The target is a GNAT family acetyltransferase from Bacillota. Its binding site combines a helical stretch, neighboring loops and a strand available for backbone pairing.

Target sequence: MIESAKISLNFVKKEPFTGSYKGMRYRLHKGEDEIVTTVWPEPFCYEKTADELKTVKKFELTPEGKEEAVKWLNEEYESHFVRKL

The starting minibinder, 70 residues long: GLTYEFVYDEEAAKYYRKKFGKLEELTDSDGTILLAKKGNTYAAFIDEKNYAFITKKEYKRFLEILKSDD

This is the structural model for those sequences.
Amino acid sequence: MIESAKISLNFVKKEPFTGSYKGMRYRLHKGEDEIVTTVWPEPFCYEKTADELKTVKKFELTPEGKEEAVKWLNEEYESHFVRKL
Amino acid sequence: GLTYEFVYDEEAAKYYRKKFGKLEELTDSDGTILLAKKGNTYAAFIDEKNYAFITKKEYKRFLEILKSDD
């Protein structure tokens, strides 16, 4: 699972944080006053992946919002990326 | 844009972490990123399970972010 302690909120405030977990690719970046969290399937990077393949959710730009963003990443992984059947 | 991606692969991360040898550990209030360079190759790690090969430009940017609170 993706762990919230491994993703620095201060980093996300300054640069997009981009990673992958077992076939699910994800990105956290700072919007206006929020964490914009995006998931999409491999193999392409954020910029080359069609918008229709991206699922986006916004969270508060706070430590609590980061916790919720990571929780959502794990939920998306379990719901859409574990097993093809 | 940025080219890096932290890949979750414990075996690969452990292997590359040892291959780079000496790492610079940078901790902020939310987490720890390990930065390494060897010759013209640069890498970043989040613990022993996640790794990214990064460009020299990205390495310098990560240093800026993590060594200061700018």

The binder's first strand pairs with target T18 and S20. Hydrophobic side chains cover target F11 and F17, while charged ones meet target K6, K14, E15 and R25. Every structure and outcome here is a prediction, with no affinity measurement behind it. Each step makes substitutions in the best binder so far, the parent sequence, and is compared with it.

## Step 1: Proline and tryptophan

What do L2P and I46W do together? Predicted binding is weaker, and the parent sequence stays. Binder L2, in a loop, rests against target E15, and I46, on the fourth strand, against target K6 and F17. The variant cannot be placed reliably; proline may constrain the loop, or tryptophan may be too bulky.

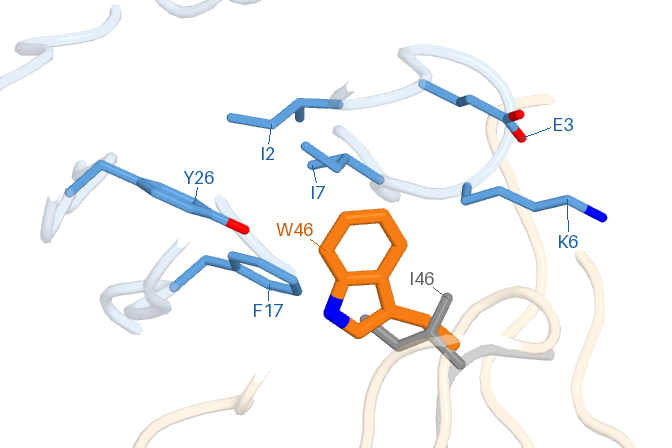
I46W near target K6 and F17, with the old side chain gray, the new one orange and target residues blue. Only one of the repeated predictions is pictured each time, with dashes for its possible hydrogen bonds; only those that persist from model to model count as bonds in the text.

## Step 2: Exchanging aromatics and an aspartate

How does the binder fare with Y4S, V7F, D30S and F62V? The modelled interaction gets much weaker, with no dependable pose. Binder Y4 and F62 both cover target F11, so shrinking them plausibly exposes its ring. Binder D30 normally hydrogen-bonds to the backbone of target L9, whereas V7 only grazes target S20.

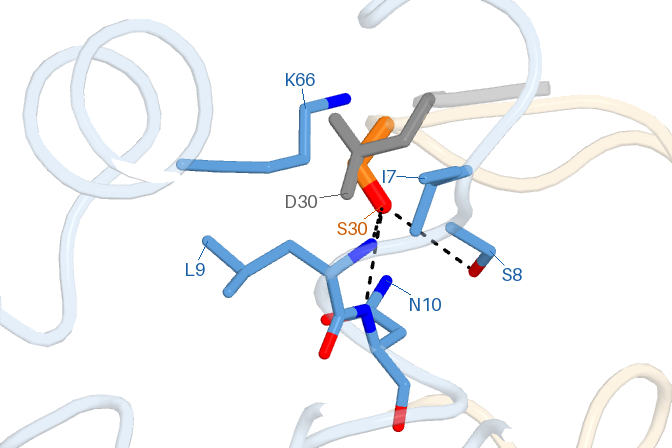
D30S beside target S8, L9 and N10.

## Step 3: Nonpolar exchanges

What about L2M, G31A, I46L and L66M? Predicted binding is much stronger, and this becomes the parent sequence. Where the binder's loop glycine only brushed target A5, A31 nestles against target K6, I7 and S8. Binder M2 and L46 keep their predecessors' partners, and M66 lightly touches target S8 and F11. Binder D30 trades packing against target S8 for a salt bridge to target K66. Alanine's methyl group may fill a gap and steady the loop, although its effect is not isolated.

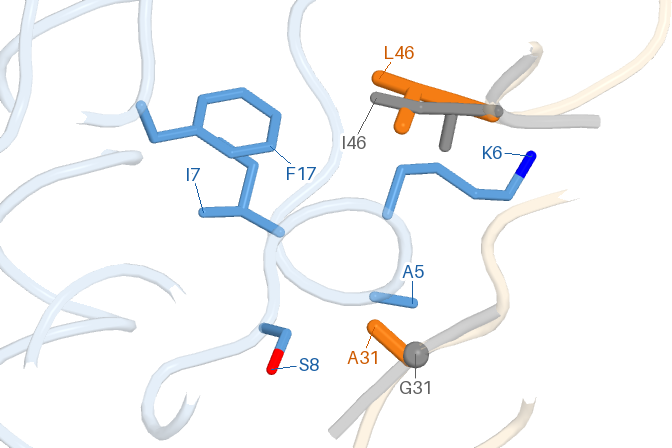
G31A and I46L with target A5, K6, I7, S8 and F17.

## Step 4: Aromatics and a leucine

Where do Y4D, F6V, Y8R and L46G lead? The modelled interface deteriorates sharply, leaving the binder's position uncertain. In the parent sequence, Y4 covers target F11 and T18, F6 and L46 meet target F17, and Y8 lies against target Y21 and K22. Smaller or charged replacements probably strip away much of this nonpolar contact.

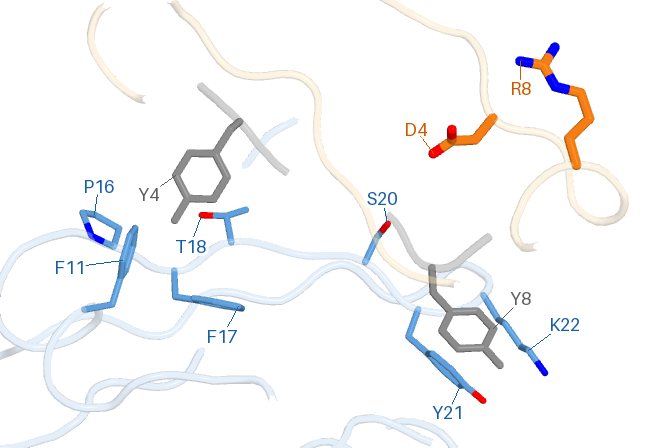
Y4D and Y8R overlaid on the parent's pose, near target F11, T18, Y21 and K22.

## Step 5: Strand, loops and helix

What follows from Y8R, A31L, F62Y and D69S? Predicted binding is greatly reduced, and no convincing complex emerges. Leucine may overfill the space binder A31 occupies beside target K6, I7 and S8, while tyrosine adds a hydroxyl near target F11. The binder also loses its Y8 ring; its D69 has no regular partner to lose.

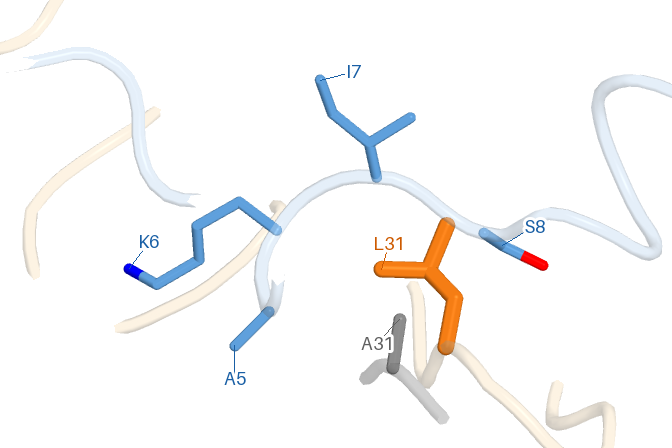
A31L beside target K6, I7 and S8.

## Step 6: Threonine and alanine

Do D47T and S68A change anything? They make predicted binding far weaker. Binder D47, on the fourth strand, forms a salt bridge with target K6, while S68 only skims target K14. Losing the bridge seems the likelier cause, despite the like charge of target E3 nearby, but there is no trustworthy pose to check.

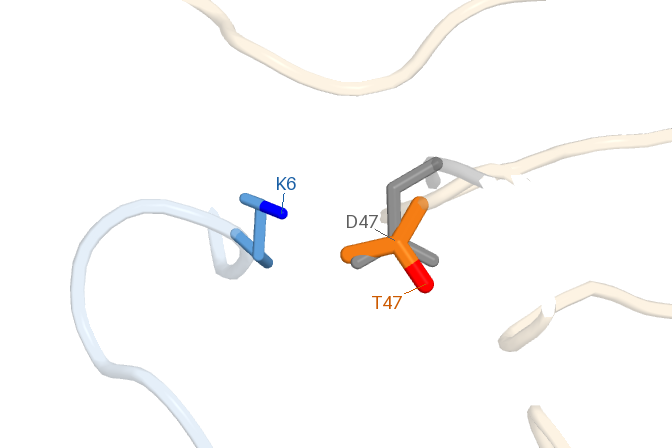
D47T superimposed on the parent's pose beside target K6.

## Step 7: Tyrosine and methionine

And A43Y with F62M? Predicted binding is essentially unchanged, so neither is kept. Binder position 43 makes no lasting contact either way, and M62, on the second helix, covers target F11 as phenylalanine does. A flexible hydrophobic chain apparently can stand in for the ring. Binder D30 regains packing with target S8 and loses its bridge to target K66.

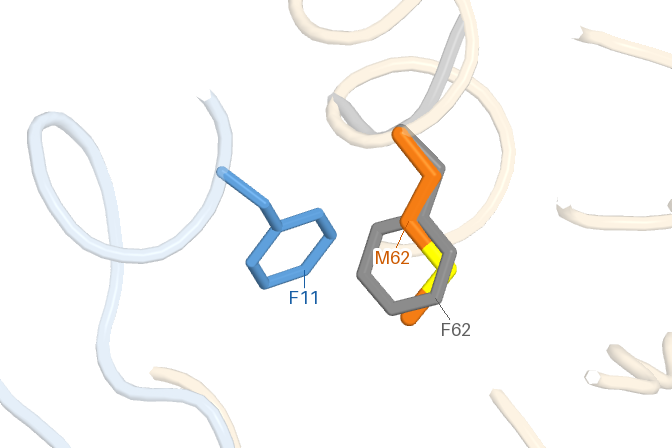
F62M against target F11.

## Step 8: The second helix

What happens with R61W and I65D? The modelled interaction gets far weaker, and the pose is unresolved. Binder R61 pairs with target E15 through a charge that tryptophan lacks. Binder I65 lies against target F11, K14 and E15, where aspartate would probably suit neither the ring nor the neighboring acid.

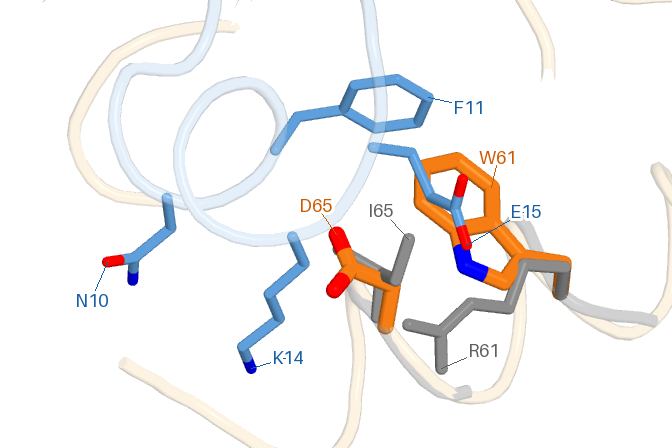
R61W and I65D placed on the parent's pose, near target F11, K14 and E15.

## Step 9: Methionine and histidine

How do Y8M and D30H compare with the parent sequence? Predicted binding is much weaker. Binder M8 still touches target Y21, but loses packing with target K22 and backbone pairing with target S20. Binder H30 lies along target S8, L9 and N10, without aspartate's hydrogen bond to L9 or bridge to K66. Binder Y4 also stops packing against target T18. The new packing seemingly cannot repay these losses.

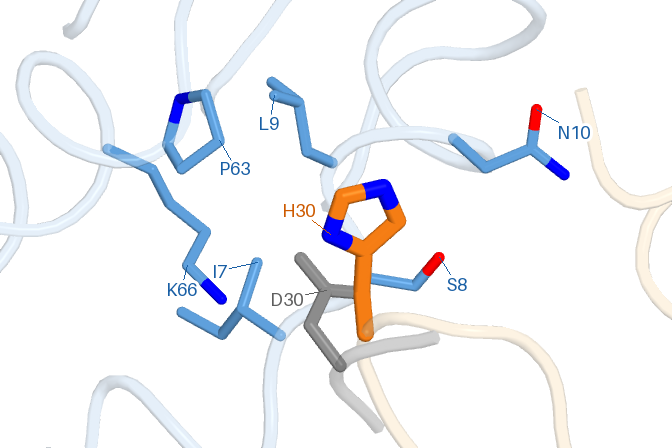
D30H among target S8, L9, N10 and K66.

## Step 10: Isoleucine and lysine

What comes of V7I and S29K? Predicted binding is improved, and both are carried forward. Binder I7, on the first strand, grazes target S20 just as valine does, and loop position 29 remains without a stable partner. Packing between binder Y4 and target T18 disappears, as does the bridge from binder D30 to target K66. The contacts do not explain the gain.

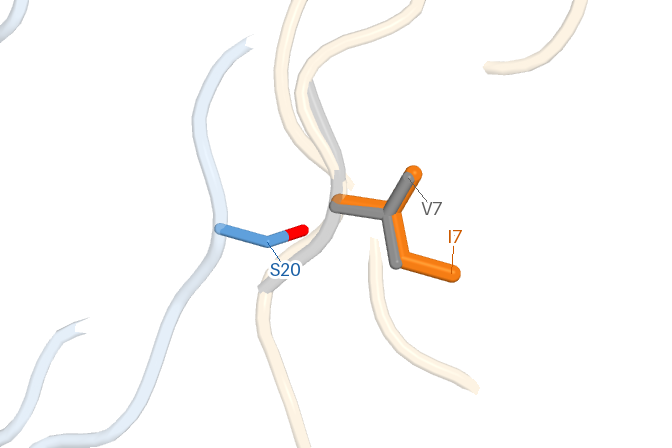
V7I next to target S20.

## Step 11: Charges and a ring

What is the effect of E5Q, Y8W, D28L and R61N? The modelled interface deteriorates severely, with no reliable placement. Neutral replacements cannot preserve the salt bridges from binder E5 and R61 to target R25 and E15, respectively. Nor can leucine reproduce binder D28's hydrogen bond to target S8. Any of these, or tryptophan's bulk, could contribute.

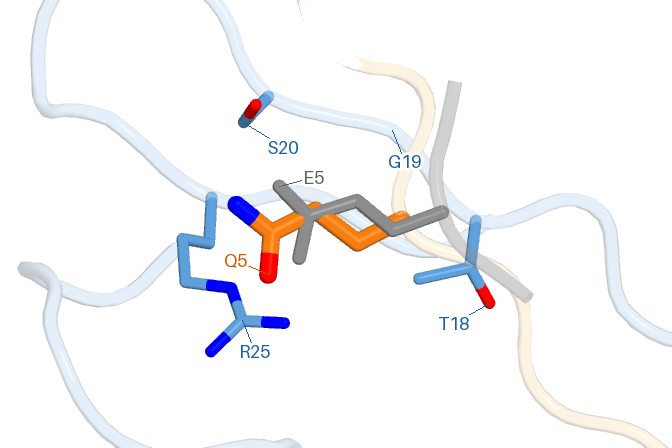
E5Q mapped onto the parent's pose, near target S20 and R25.

## Step 12: A pair of glutamines

How does the design respond to D28Q and I33Q? Predicted binding is sharply reduced, and the arrangement becomes uncertain. Binder I33, on the third strand, helps cover target F11, a job that probably suits polar glutamine less well. At binder position 28, the longer, neutral chain may miss the hydrogen bond to target S8.

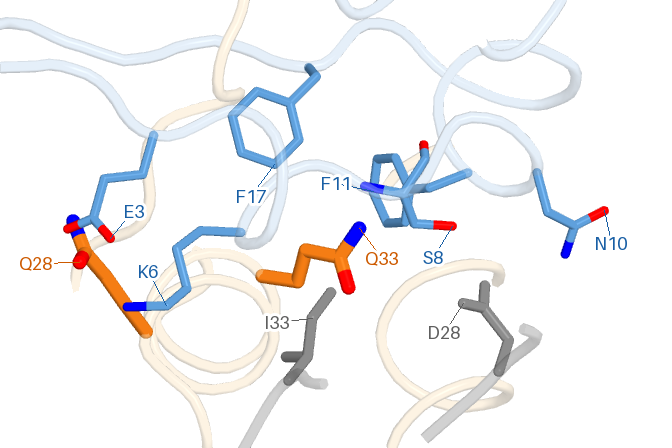
D28Q and I33Q overlaid on the parent's pose, near target S8, N10 and F11.

## Step 13: Trading polarity

Where do F6H and D28I leave the binder? Its predicted binding is far weaker, without a credible pose. Histidine offers target F17 a smaller, more polar ring than binder F6, and isoleucine's side chain cannot hydrogen-bond to target S8. Every replacement of binder D28 so far accompanies a large loss, though always alongside other substitutions.

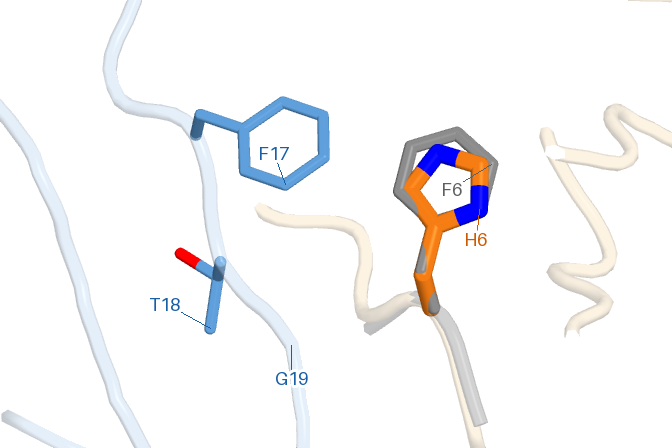
F6H beside target F17, T18 and G19.

## Step 14: Around the strands

What do E5H, F6I, Y8F and L46E bring? The modelled interaction gets much weaker, and no pose is well supported. Binder F6 and L46 normally cover target F17, so putting a charge there is probably costly. Binder E5's acid, the partner of target R25, also goes, while Y8F removes only a hydroxyl.

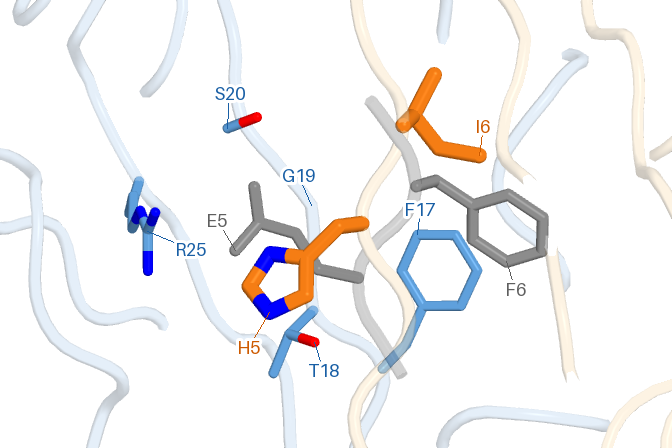
E5H and F6I near target F17, S20 and R25.

## Step 15: A loop and the tail

How about A31V with D70N? Predicted binding is reduced. Binder V31 keeps alanine's partners, but I33 loses contact with target F11, perhaps because valine nudges the loop. Binder N70 gives up the salt bridge to target K14. Binder D69 takes it over and D28 gains a hydrogen bond to target N10, apparently without fully compensating.

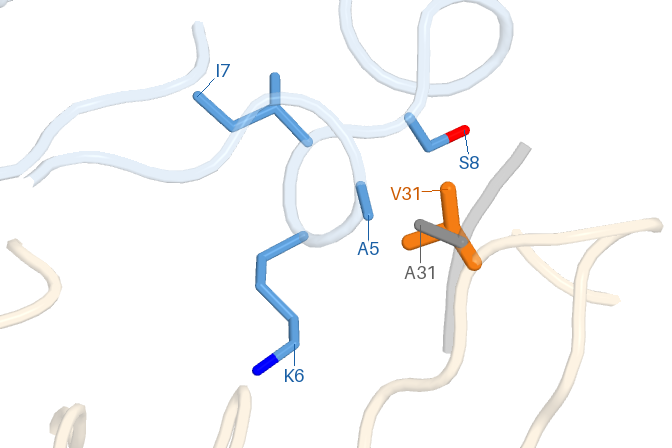
A31V against target K6, I7 and S8.

## Step 16: The amino terminus

What results from M2H, Y4Q, E5F and I7Y? The modelled interface deteriorates greatly, and the binder has no clear placement. Binder Y4 ordinarily covers target F11 and hydrogen-bonds to the target backbone at P16 and T18, while E5 engages target S20 and R25. These losses plausibly matter more than replacing the less connected binder M2 and I7.

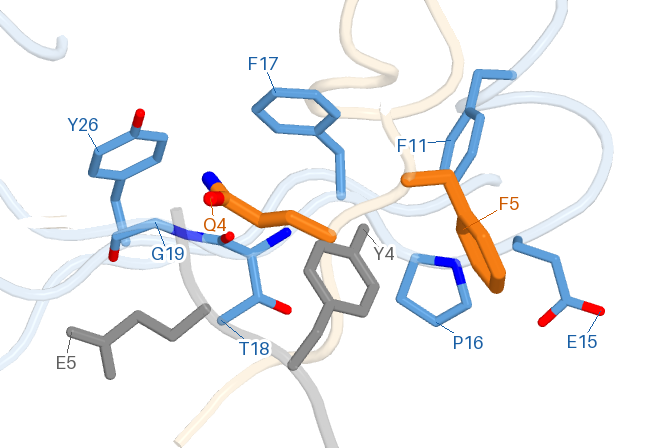
Y4Q and E5F superimposed on the parent's pose, near target F11, P16 and T18.

## Step 17: Amides near either end

Do T3N and D69Q make a difference? The modelled interface improves, and both join the parent sequence. Binder N3 now brushes target C45, while position 69 still lacks a consistent partner. Elsewhere, binder D28 gains a hydrogen bond to target N10. That may help, but the same bond appears in step 15, so it is an incomplete explanation.

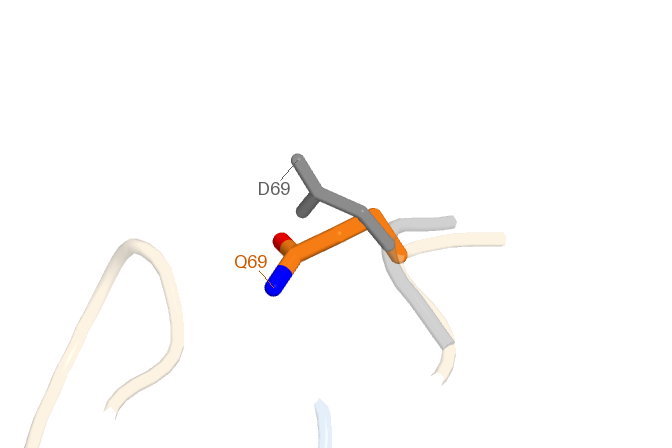
D69Q, with no target residue close enough to draw.

## Step 18: Serine and aspartate

What do T55S and K60D do? Predicted binding is weaker, and neither is kept. These binder positions, in a loop and the second helix, make no persistent target contact before or after. Binder D28 loses its hydrogen bond to target N10, suggesting an indirect effect whose cause is unclear.

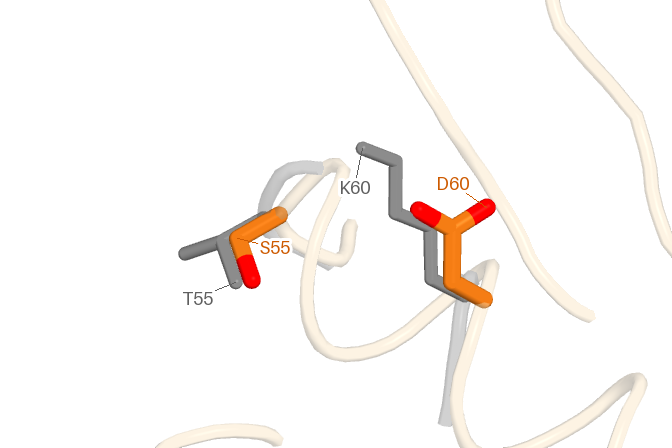
T55S and K60D, with no target residue near enough to show.

## What the predictions favor

The best design comes from step 17, with much stronger predicted binding than the start. It carries L2M, T3N, V7I, S29K, G31A, I46L, L66M and D69Q.

Its sequence: GMNYEFIYDEEAAKYYRKKFGKLEELTDKDATILLAKKGNTYAAFLDEKNYAFITKKEYKRFLEIMKSQD

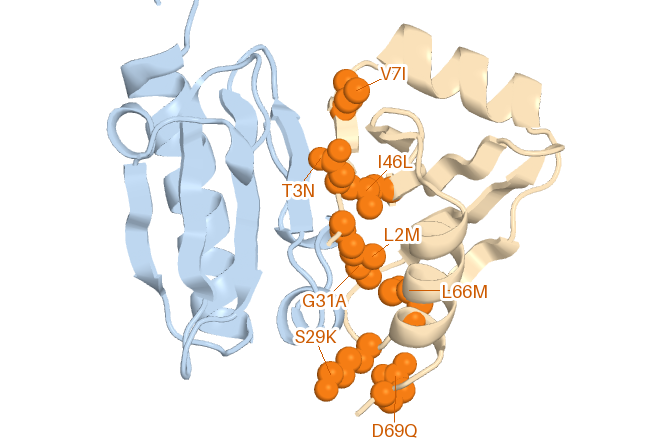
The final complex, with the target pale blue, the binder pale orange and side chains that differ from the start as orange spheres.

Because substitutions always come in groups, preferences at single positions are inferences. The predictions favor hydrophobic cover for the target's phenylalanines: binder Y4, I33, F62 and I65 around target F11, and binder F6 and L46 against target F17. Methionine appears acceptable at binder position 62. Aromatic F6 and Y8 on the binder are favored along the strand that pairs with target T18 and S20, and alanine appears the best size tried at binder position 31.

Around this core, the predictions favor matched polar partners: binder E5 with target R25, binder D47 with target K6, and binder R61 with target E15. Binder aspartates 28 and 30 supply hydrogen bonds to the target stretch from S8 to N10. The changes to avoid are removing these charges, placing polar groups against the target's phenylalanines, and adding bulk at binder position 31 or 46.